The target is the protein component of ribonuclease P from Clostridia.

Target sequence: MRYGVLCENHLYNKVFSARKKAGGKTVVVYYLKDLKANKLRKANPMKEKINRMGISVSKKNGGAVKRNRAKRIIREAYRQIESERPLKKGNLIVILAREGIGGAKMQDVKRDLFRSFERLELFL

Starting nanobody binder, numbered sequentially rather than by an antibody scheme: QVQLVESGGALVQPGGSLRLSCAASGFISDYTPMRWYRQAPGKEREWVAYILSAIGRTSYEDSVKGRFTISRDDARNTVYLQMNSLKPEDTAVYYCAKDPDGEDYGDDLSWGQGTQVTVSS

The predicted pose of the binder on its target:
Amino acid sequence: MRYGVLCENHLYNKVFSARKKAGGKTVVVYYLKDLKANKLRKANPMKEKINRMGISVSKKNGGAVKRNRAKRIIREAYRQIESERPLKKGNLIVILAREGIGGAKMQDVKRDLFRSFERLELFL
Amino acid sequence: QVQLVESGGALVQPGGSLRLSCAASGFISDYTPMRWYRQAPGKEREWVAYILSAIGRTSYEDSVKGRFTISRDDARNTVYLQMNSLKPEDTAVYYCAKDPDGEDYGDDLSWGQGTQVTVSS
């Protein structure tokens, strides 16, 4: 795992308050630079900066089975992209599932994420 | 092209209340965040609040927490900002803003024209 999990509600709130976003039919990506990395990254000292990534899925996307599937395919798509092409580090990234994720496969999500990361200039 | 029109700005005394409205000219998806910003004289426009209905999330800038409430009425295509316990520091032009519908490039927001709020004795 080459990213930290974003667990803190106030950080989700901060990221969603940011203007930086791009999306597709299955997901939308929000991000915010980590302005105080040492305050936000105490769990990862001394190595390299990492990204923290969080996933939001609405109850409008379906019941628990469908929402858990959406989270799983978003995580897998993110992991594959990160393994294939380096991301800029030191960002808080939130991926919001859209209504189009219900009929999507992991490859559809990967395509939308990849295009979103290009638009946001998040690749090295 | 959804257009946004703010209203409800007025002159009020400190400690007073106002409700701002932001009427949209058309449908706005629950997955599209709606936001309030404000701009005081000589300052940059600053974020105040957002509502992201799809996930039931609202959030507020620290100085307005507990005093301001953002809400949305889908039947009227309208977003509100209820402002209580107003202070002179809240004096600003208030702007409603809408995020793009997810296929737009970058971080551009769609803005309303603004409504003036003045808190003065």

Every structure and every effect on binding described here was predicted by computer, not measured.

The first step made D99W and L109V in the binder's CDR3, where D99 lay against target K21 and L109 against target R19. The takeaway was that predicted binding deteriorated sharply, and the starting sequence remained the working design. The variant could not be placed reliably on the target. Replacing an acid beside a lysine with a bulky ring may have been costly, though the shorter valine could share the blame.

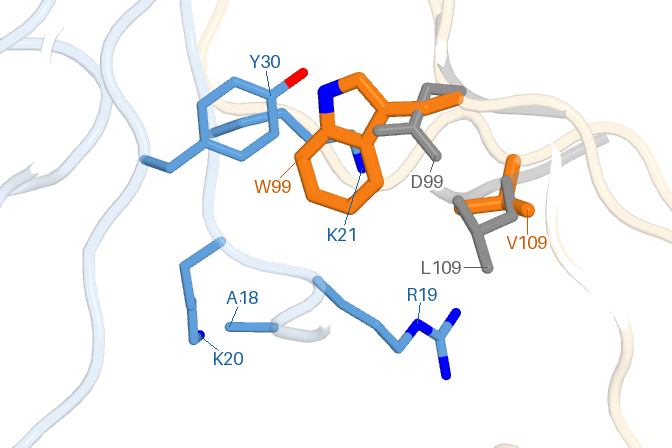
D99W and L109V on the earlier pose near target R19 and K21, with old side chains gray, new ones orange and target residues blue. Throughout, dashed lines are the polar contacts of just the one model drawn; the description keeps to bonds found in a majority of the models.

Step two paired D30K with D101Y. Binder D30, in CDR1, formed a salt bridge with target K60, while D101 had no steady partner. The modelled interface was plausibly far less stable, and the pair was dropped. No dependable binding geometry emerged, but a lysine facing target K60 would be expected to turn attraction into repulsion.

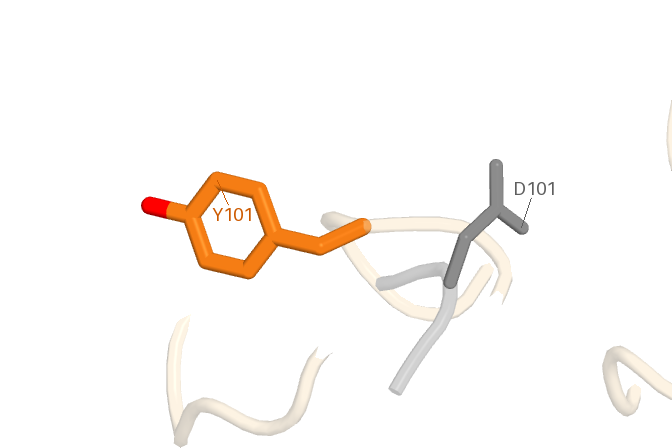
D101Y on the earlier pose, with no target residue near enough to draw.

Step three introduced D101R and G102R in CDR3. Binder D101 made no lasting contact, and G102 only grazed target G24 and R98. Next to the working design, this variant was predicted to bind much worse and was set aside. Neither arginine found a steady partner, although binder E103 gained a salt bridge with target R98. Extra positive charge probably suited this lysine- and arginine-rich surface poorly.

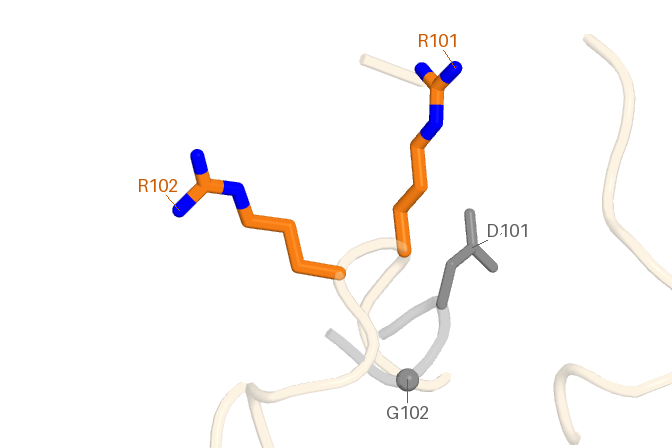
D101R and G102R, with the old binder laid onto the new pose and no target residue in drawing range.

Step four combined G102R with D99S, changing the same glycine and the aspartate beside target K21. Computed binding went down steeply, so neither was kept. The model settled on no clear pose. As in step three, CDR3 had lost an acid and gained a base, again suggesting a charge mismatch.

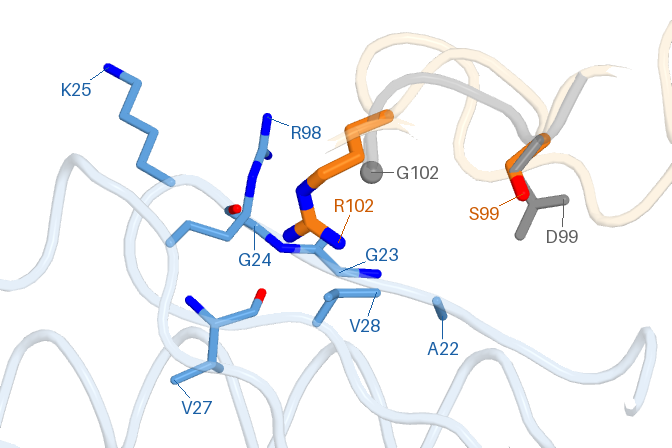
G102R and D99S on the earlier pose, near target G23, G24, K25 and R98.

Step five made T32V and I55L. Binder T32 had no steady target contact, while I55, in CDR2, rested on target F16, S56, S58 and L96. The mutations were predicted to leave the binder better able to bind, and both entered the working design. L55 touched the same residues and V32 still had no partner, so the contacts did not explain the gain. Leucine's different branching may simply have fitted the patch better.

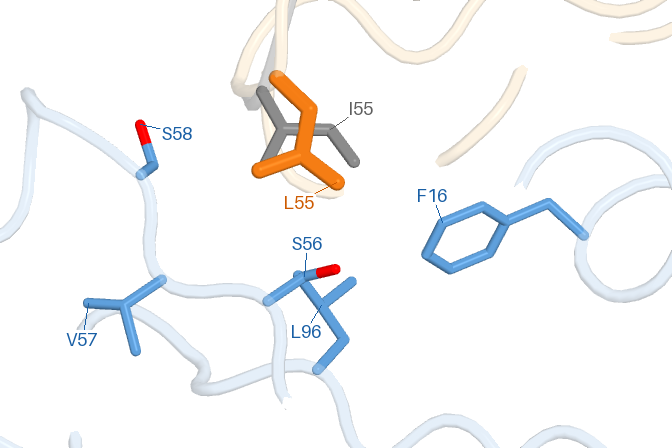
I55L beside target F16, S56, S58 and L96.

In step six the binder was changed by Y50H and G106E. Y50, in CDR2, hydrogen-bonded to target N13 and lay across N13, F16 and S17; binder G106 brushed target K21 and R119. What followed was a large predicted impairment, and the pair was discarded. No trustworthy pose was found. The smaller, more polar histidine may have covered target F16 poorly, or CDR3 may have needed its flexible glycine.

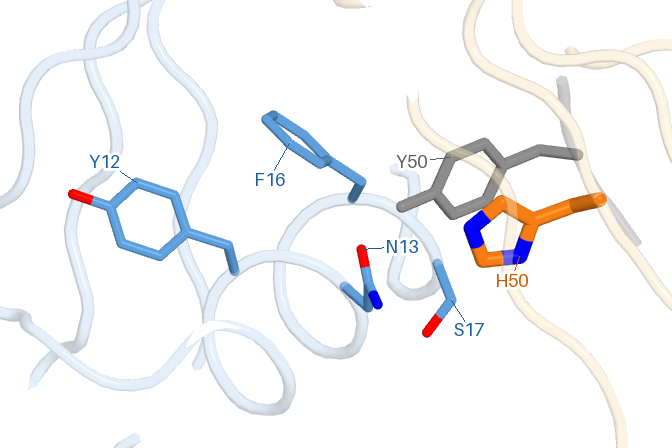
Y50H beside target N13, F16 and S17.

Step seven tried S59A and E103W. Binder S59 sat against target N13, and E103 skimmed target G23, G24 and K25. Here predicted binding held roughly steady, and the working design was left as it was. A59 still met target N13, and W103 leaned on target K25. The serine hydroxyl therefore looked dispensable, unless the two mutations had offsetting effects.

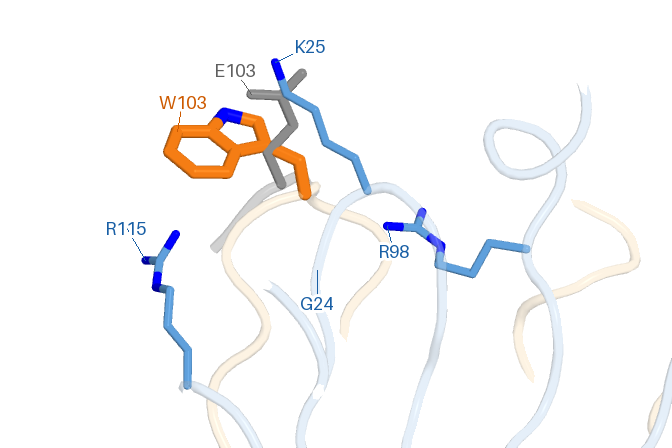
E103W near target G24, K25, R98 and R115.

Step eight brought L52I and D101T. Binder L52 pressed on target F16, while D101 now lightly touched target R98. The computed interface was plausibly much less stable, and neither mutation was retained. With no reliable pose, the cause was uncertain. Isoleucine branches closer to the backbone and may have fitted badly against target F16, while threonine removed a negative charge near an arginine.

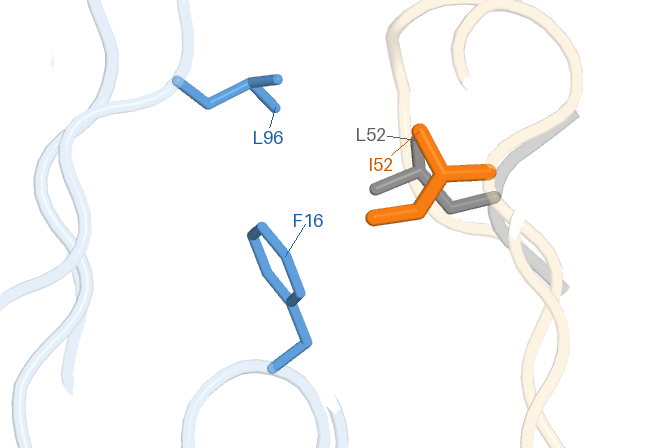
L52I beside target F16 and L96.

Step nine made R35I and Y105N. Binder R35 hydrogen-bonded to the backbone of target F16, though it sat near the like charge of target K21; binder Y105 covered target A22, G23 and V28. Compared with the working design, the variant bound far worse in the prediction and was rejected. It had no convincing placement. Any relief of repulsion was apparently outweighed by losing the hydrogen-bond donor, the aromatic ring or both.

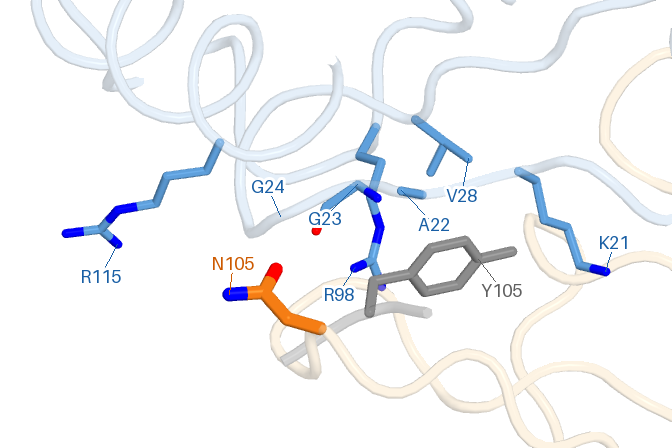
Y105N on the earlier pose, near target A22, G23 and V28.

Step ten changed CDR3 neighbours with G106Y and D107E. Both old residues made glancing contact with target K21, G106 also with target R119 and D107 with target R19. Predicted binding fell a long way, and the pair was abandoned. Yet E107 made a backbone hydrogen bond to target R19 and touched K20, and binder D104 gained a salt bridge with target R119. Y106 only grazed target K21. These contacts did not account for the loss; replacing glycine may have strained the loop.

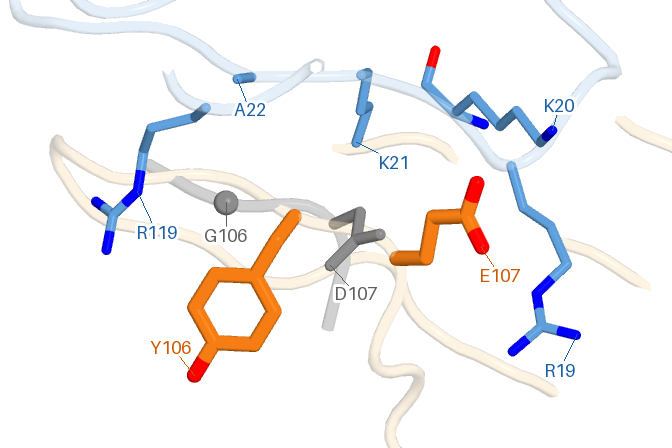
D107E and G106Y near target R19, K20, K21 and R119.

Step eleven made Y31M and R35Y in CDR1. Y31 nestled among target S58, N61, R98 and E99 and hydrogen-bonded to N61, while R35 held the backbone of target F16. The variant was expected to be far less able to bind and was not kept. Its position on the target was unresolved. Methionine lacks tyrosine's ring and hydroxyl, and tyrosine is a poor mimic of arginine's flexible reach, so either anchor may have failed.

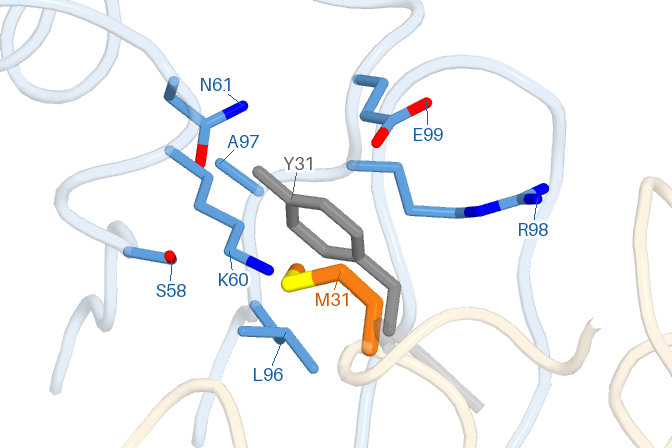
Y31M among target S58, N61, R98 and E99.

In step twelve the binder received P33I and Y50F. P33, in CDR1, scarcely reached target Y30, while binder Y50 lay on target N13, F16 and S17 and hydrogen-bonded to N13. An enhancement of predicted binding followed, and both mutations were carried forward. I33 now packed against target F16 and Y30, and F50 kept the ring's contacts without the hydrogen bonds. Fuller nonpolar cover around target F16 was a likely reason, though neither mutation was tested alone.

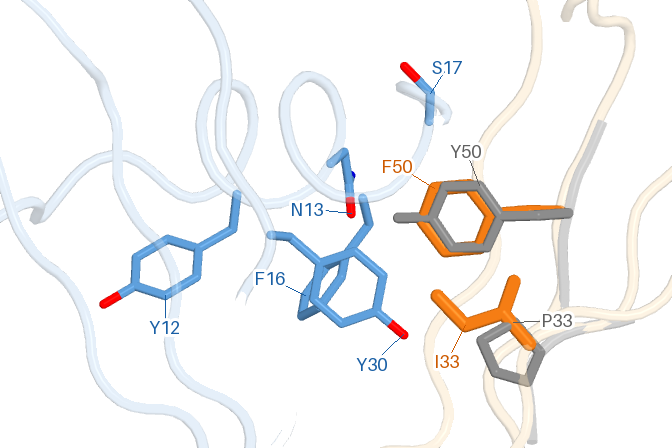
Y50F and P33I beside target N13, F16, S17 and Y30.

Step thirteen tried Y105T and G106A. Binder Y105 lay over target A22, G23 and V28 and made a backbone hydrogen bond to R119; binder G106 skimmed target K21 and R119. The upshot was that modelled binding deteriorated, so the working design stood. T105 retained only a faint touch on target R119, and A106 had no steady contact. Threonine was probably too small to replace the ring, and alanine may have restricted the loop.

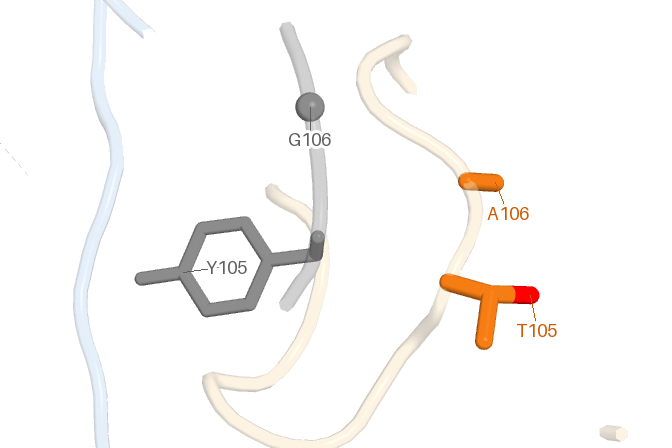
Y105T and G106A, with the old binder laid onto the new pose and no target residue close enough to show.

Step fourteen made S29G and R57S. Binder S29 hydrogen-bonded to target E99, while R57, in CDR2, hydrogen-bonded to target N9 and N13 and rested on F16. Afterwards the predicted interface was plausibly far less stable, and both were dropped. G29 had no partner and S57 hardly reached target N13. New hydrogen bonds from binder R35 to target A18 and from binder P100 to target K21 did not compensate. Arginine's length probably mattered, letting one side chain supply both packing and polar contacts.

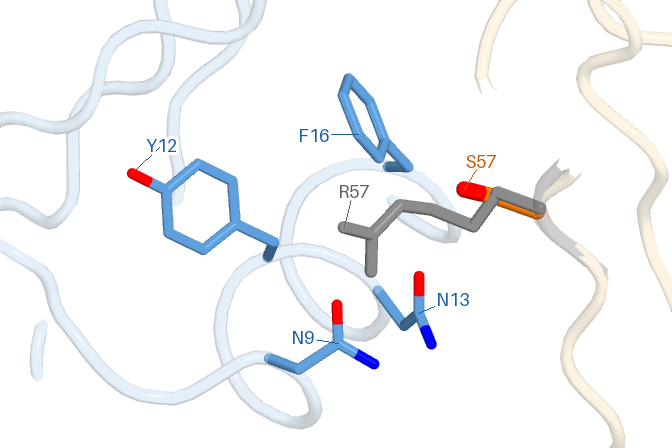
R57S near target N9, N13 and F16.

Step fifteen introduced G56D and D104N. G56, in CDR2, had no steady target contact, and D104, in CDR3, brushed target G23, R115 and R119. Against the working design, this variant was predicted to bind better, and it took that design's place. Neither new residue touched the target consistently and the net charge was unchanged, so the gain had no evident explanation in the contacts.

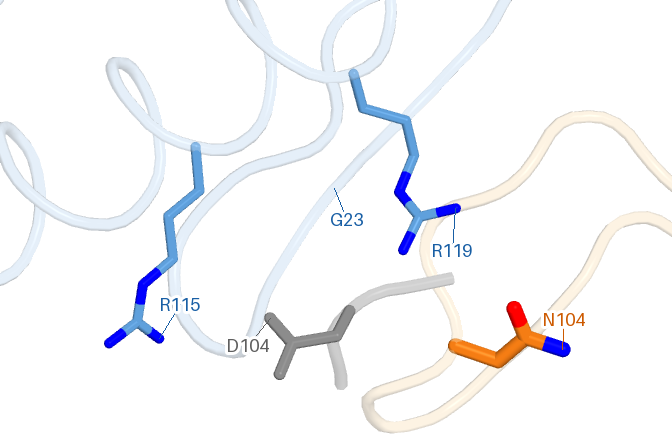
D104N near target G23, R115 and R119.

Step sixteen combined Y31T and F50L. Binder Y31 contacted target S58, N61, A97, R98 and E99, with its hydrogen bond to N61, while F50 spanned target N13, F16 and S17. Computed binding dropped heavily, and the variant was discarded. T31 met only target L96, and L50 only target S17. Binder A54 lost its backbone hydrogen bond to target S58, and binder D30 came near the like charge of target E99, although binder R57 picked up target Y12. Removing both rings seemed to have shifted the wider interface.

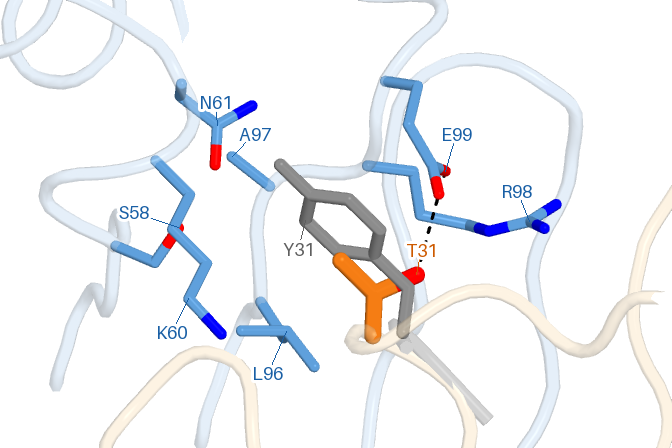
Y31T among target S58, N61, L96, R98 and E99.

Step seventeen made F50Y and E103G. Binder F50 lay on target N13, F16 and S17, and E103 by now formed a salt bridge with target K25. The pair was predicted to leave the binder less able to bind and was not adopted. Y50 regained its hydrogen bonds to target N13, while G103 merely grazed target G23 and G24. The lost salt bridge may have been the cost, and the restored hydroxyl was not enough to prevent the decline.

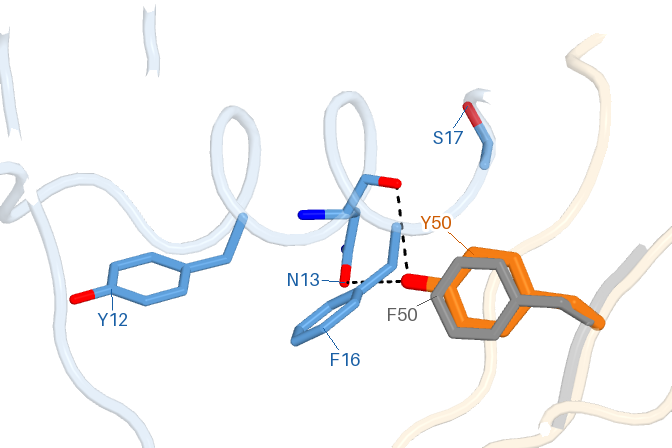
F50Y beside target N13, F16 and S17.

In step eighteen the binder was altered by I33V and G102T. I33 touched target F16 and Y30, and G102 made a backbone hydrogen bond to target R98. The predicted result was impaired binding, and neither was kept. V33 reached only target Y30, while T102 hydrogen-bonded to target R98 and leaned on it. Binder R35 gained a hydrogen bond to the backbone of target A18, but binder S29 lost its bond to target E99. Reduced cover of target F16 or a stiffer CDR3 could have been responsible.

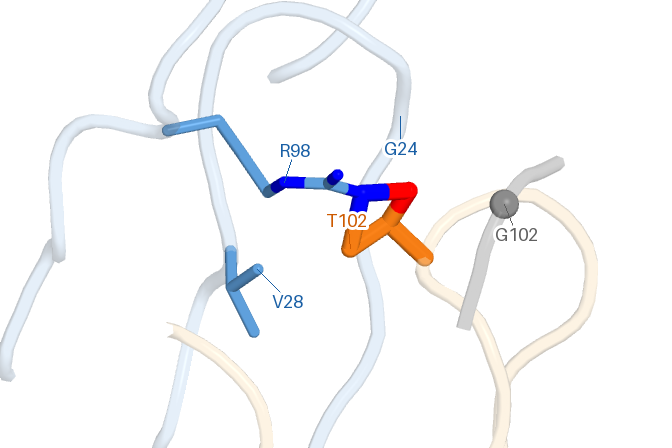
G102T near target G24, V28 and R98.

The best design overall was the one from step fifteen, carrying T32V, P33I, Y50F, I55L, G56D and D104N. It was predicted to bind far better than the start, with a confidently modelled interface.

Final sequence: QVQLVESGGALVQPGGSLRLSCAASGFISDYVIMRWYRQAPGKEREWVAFILSALDRTSYEDSVKGRFTISRDDARNTVYLQMNSLKPEDTAVYYCAKDPDGENYGDDLSWGQGTQVTVSS

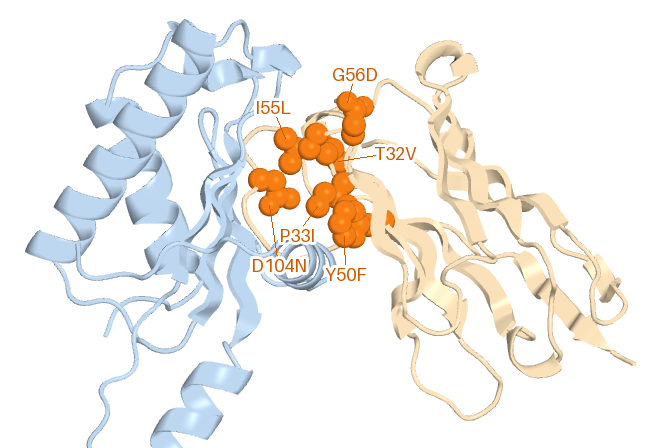
The whole final complex, with the target pale blue, the binder pale orange and side chains that differ from the start as orange spheres.

The predictions favored a binder that surrounded target F16 with nonpolar side chains: isoleucine at 33, phenylalanine at 50 and leucines at 52 and 55. Around that core they favored long hydrogen-bond donors at binder R35 and R57, and aromatic rings at binder Y31, beside target N61, and Y105, over target G23. Acids matched the basic rim, with binder D30, D99, D101 and E103 forming salt bridges to target K60, K21, R98 and K25, respectively.

The predictions disfavored adding lysine or arginine near that rim, shrinking the aromatic or arginine anchors, and replacing binder G102 or G106, even when new contacts appeared. Because every step changed two residues at once, these preferences remained inferences about the individual positions.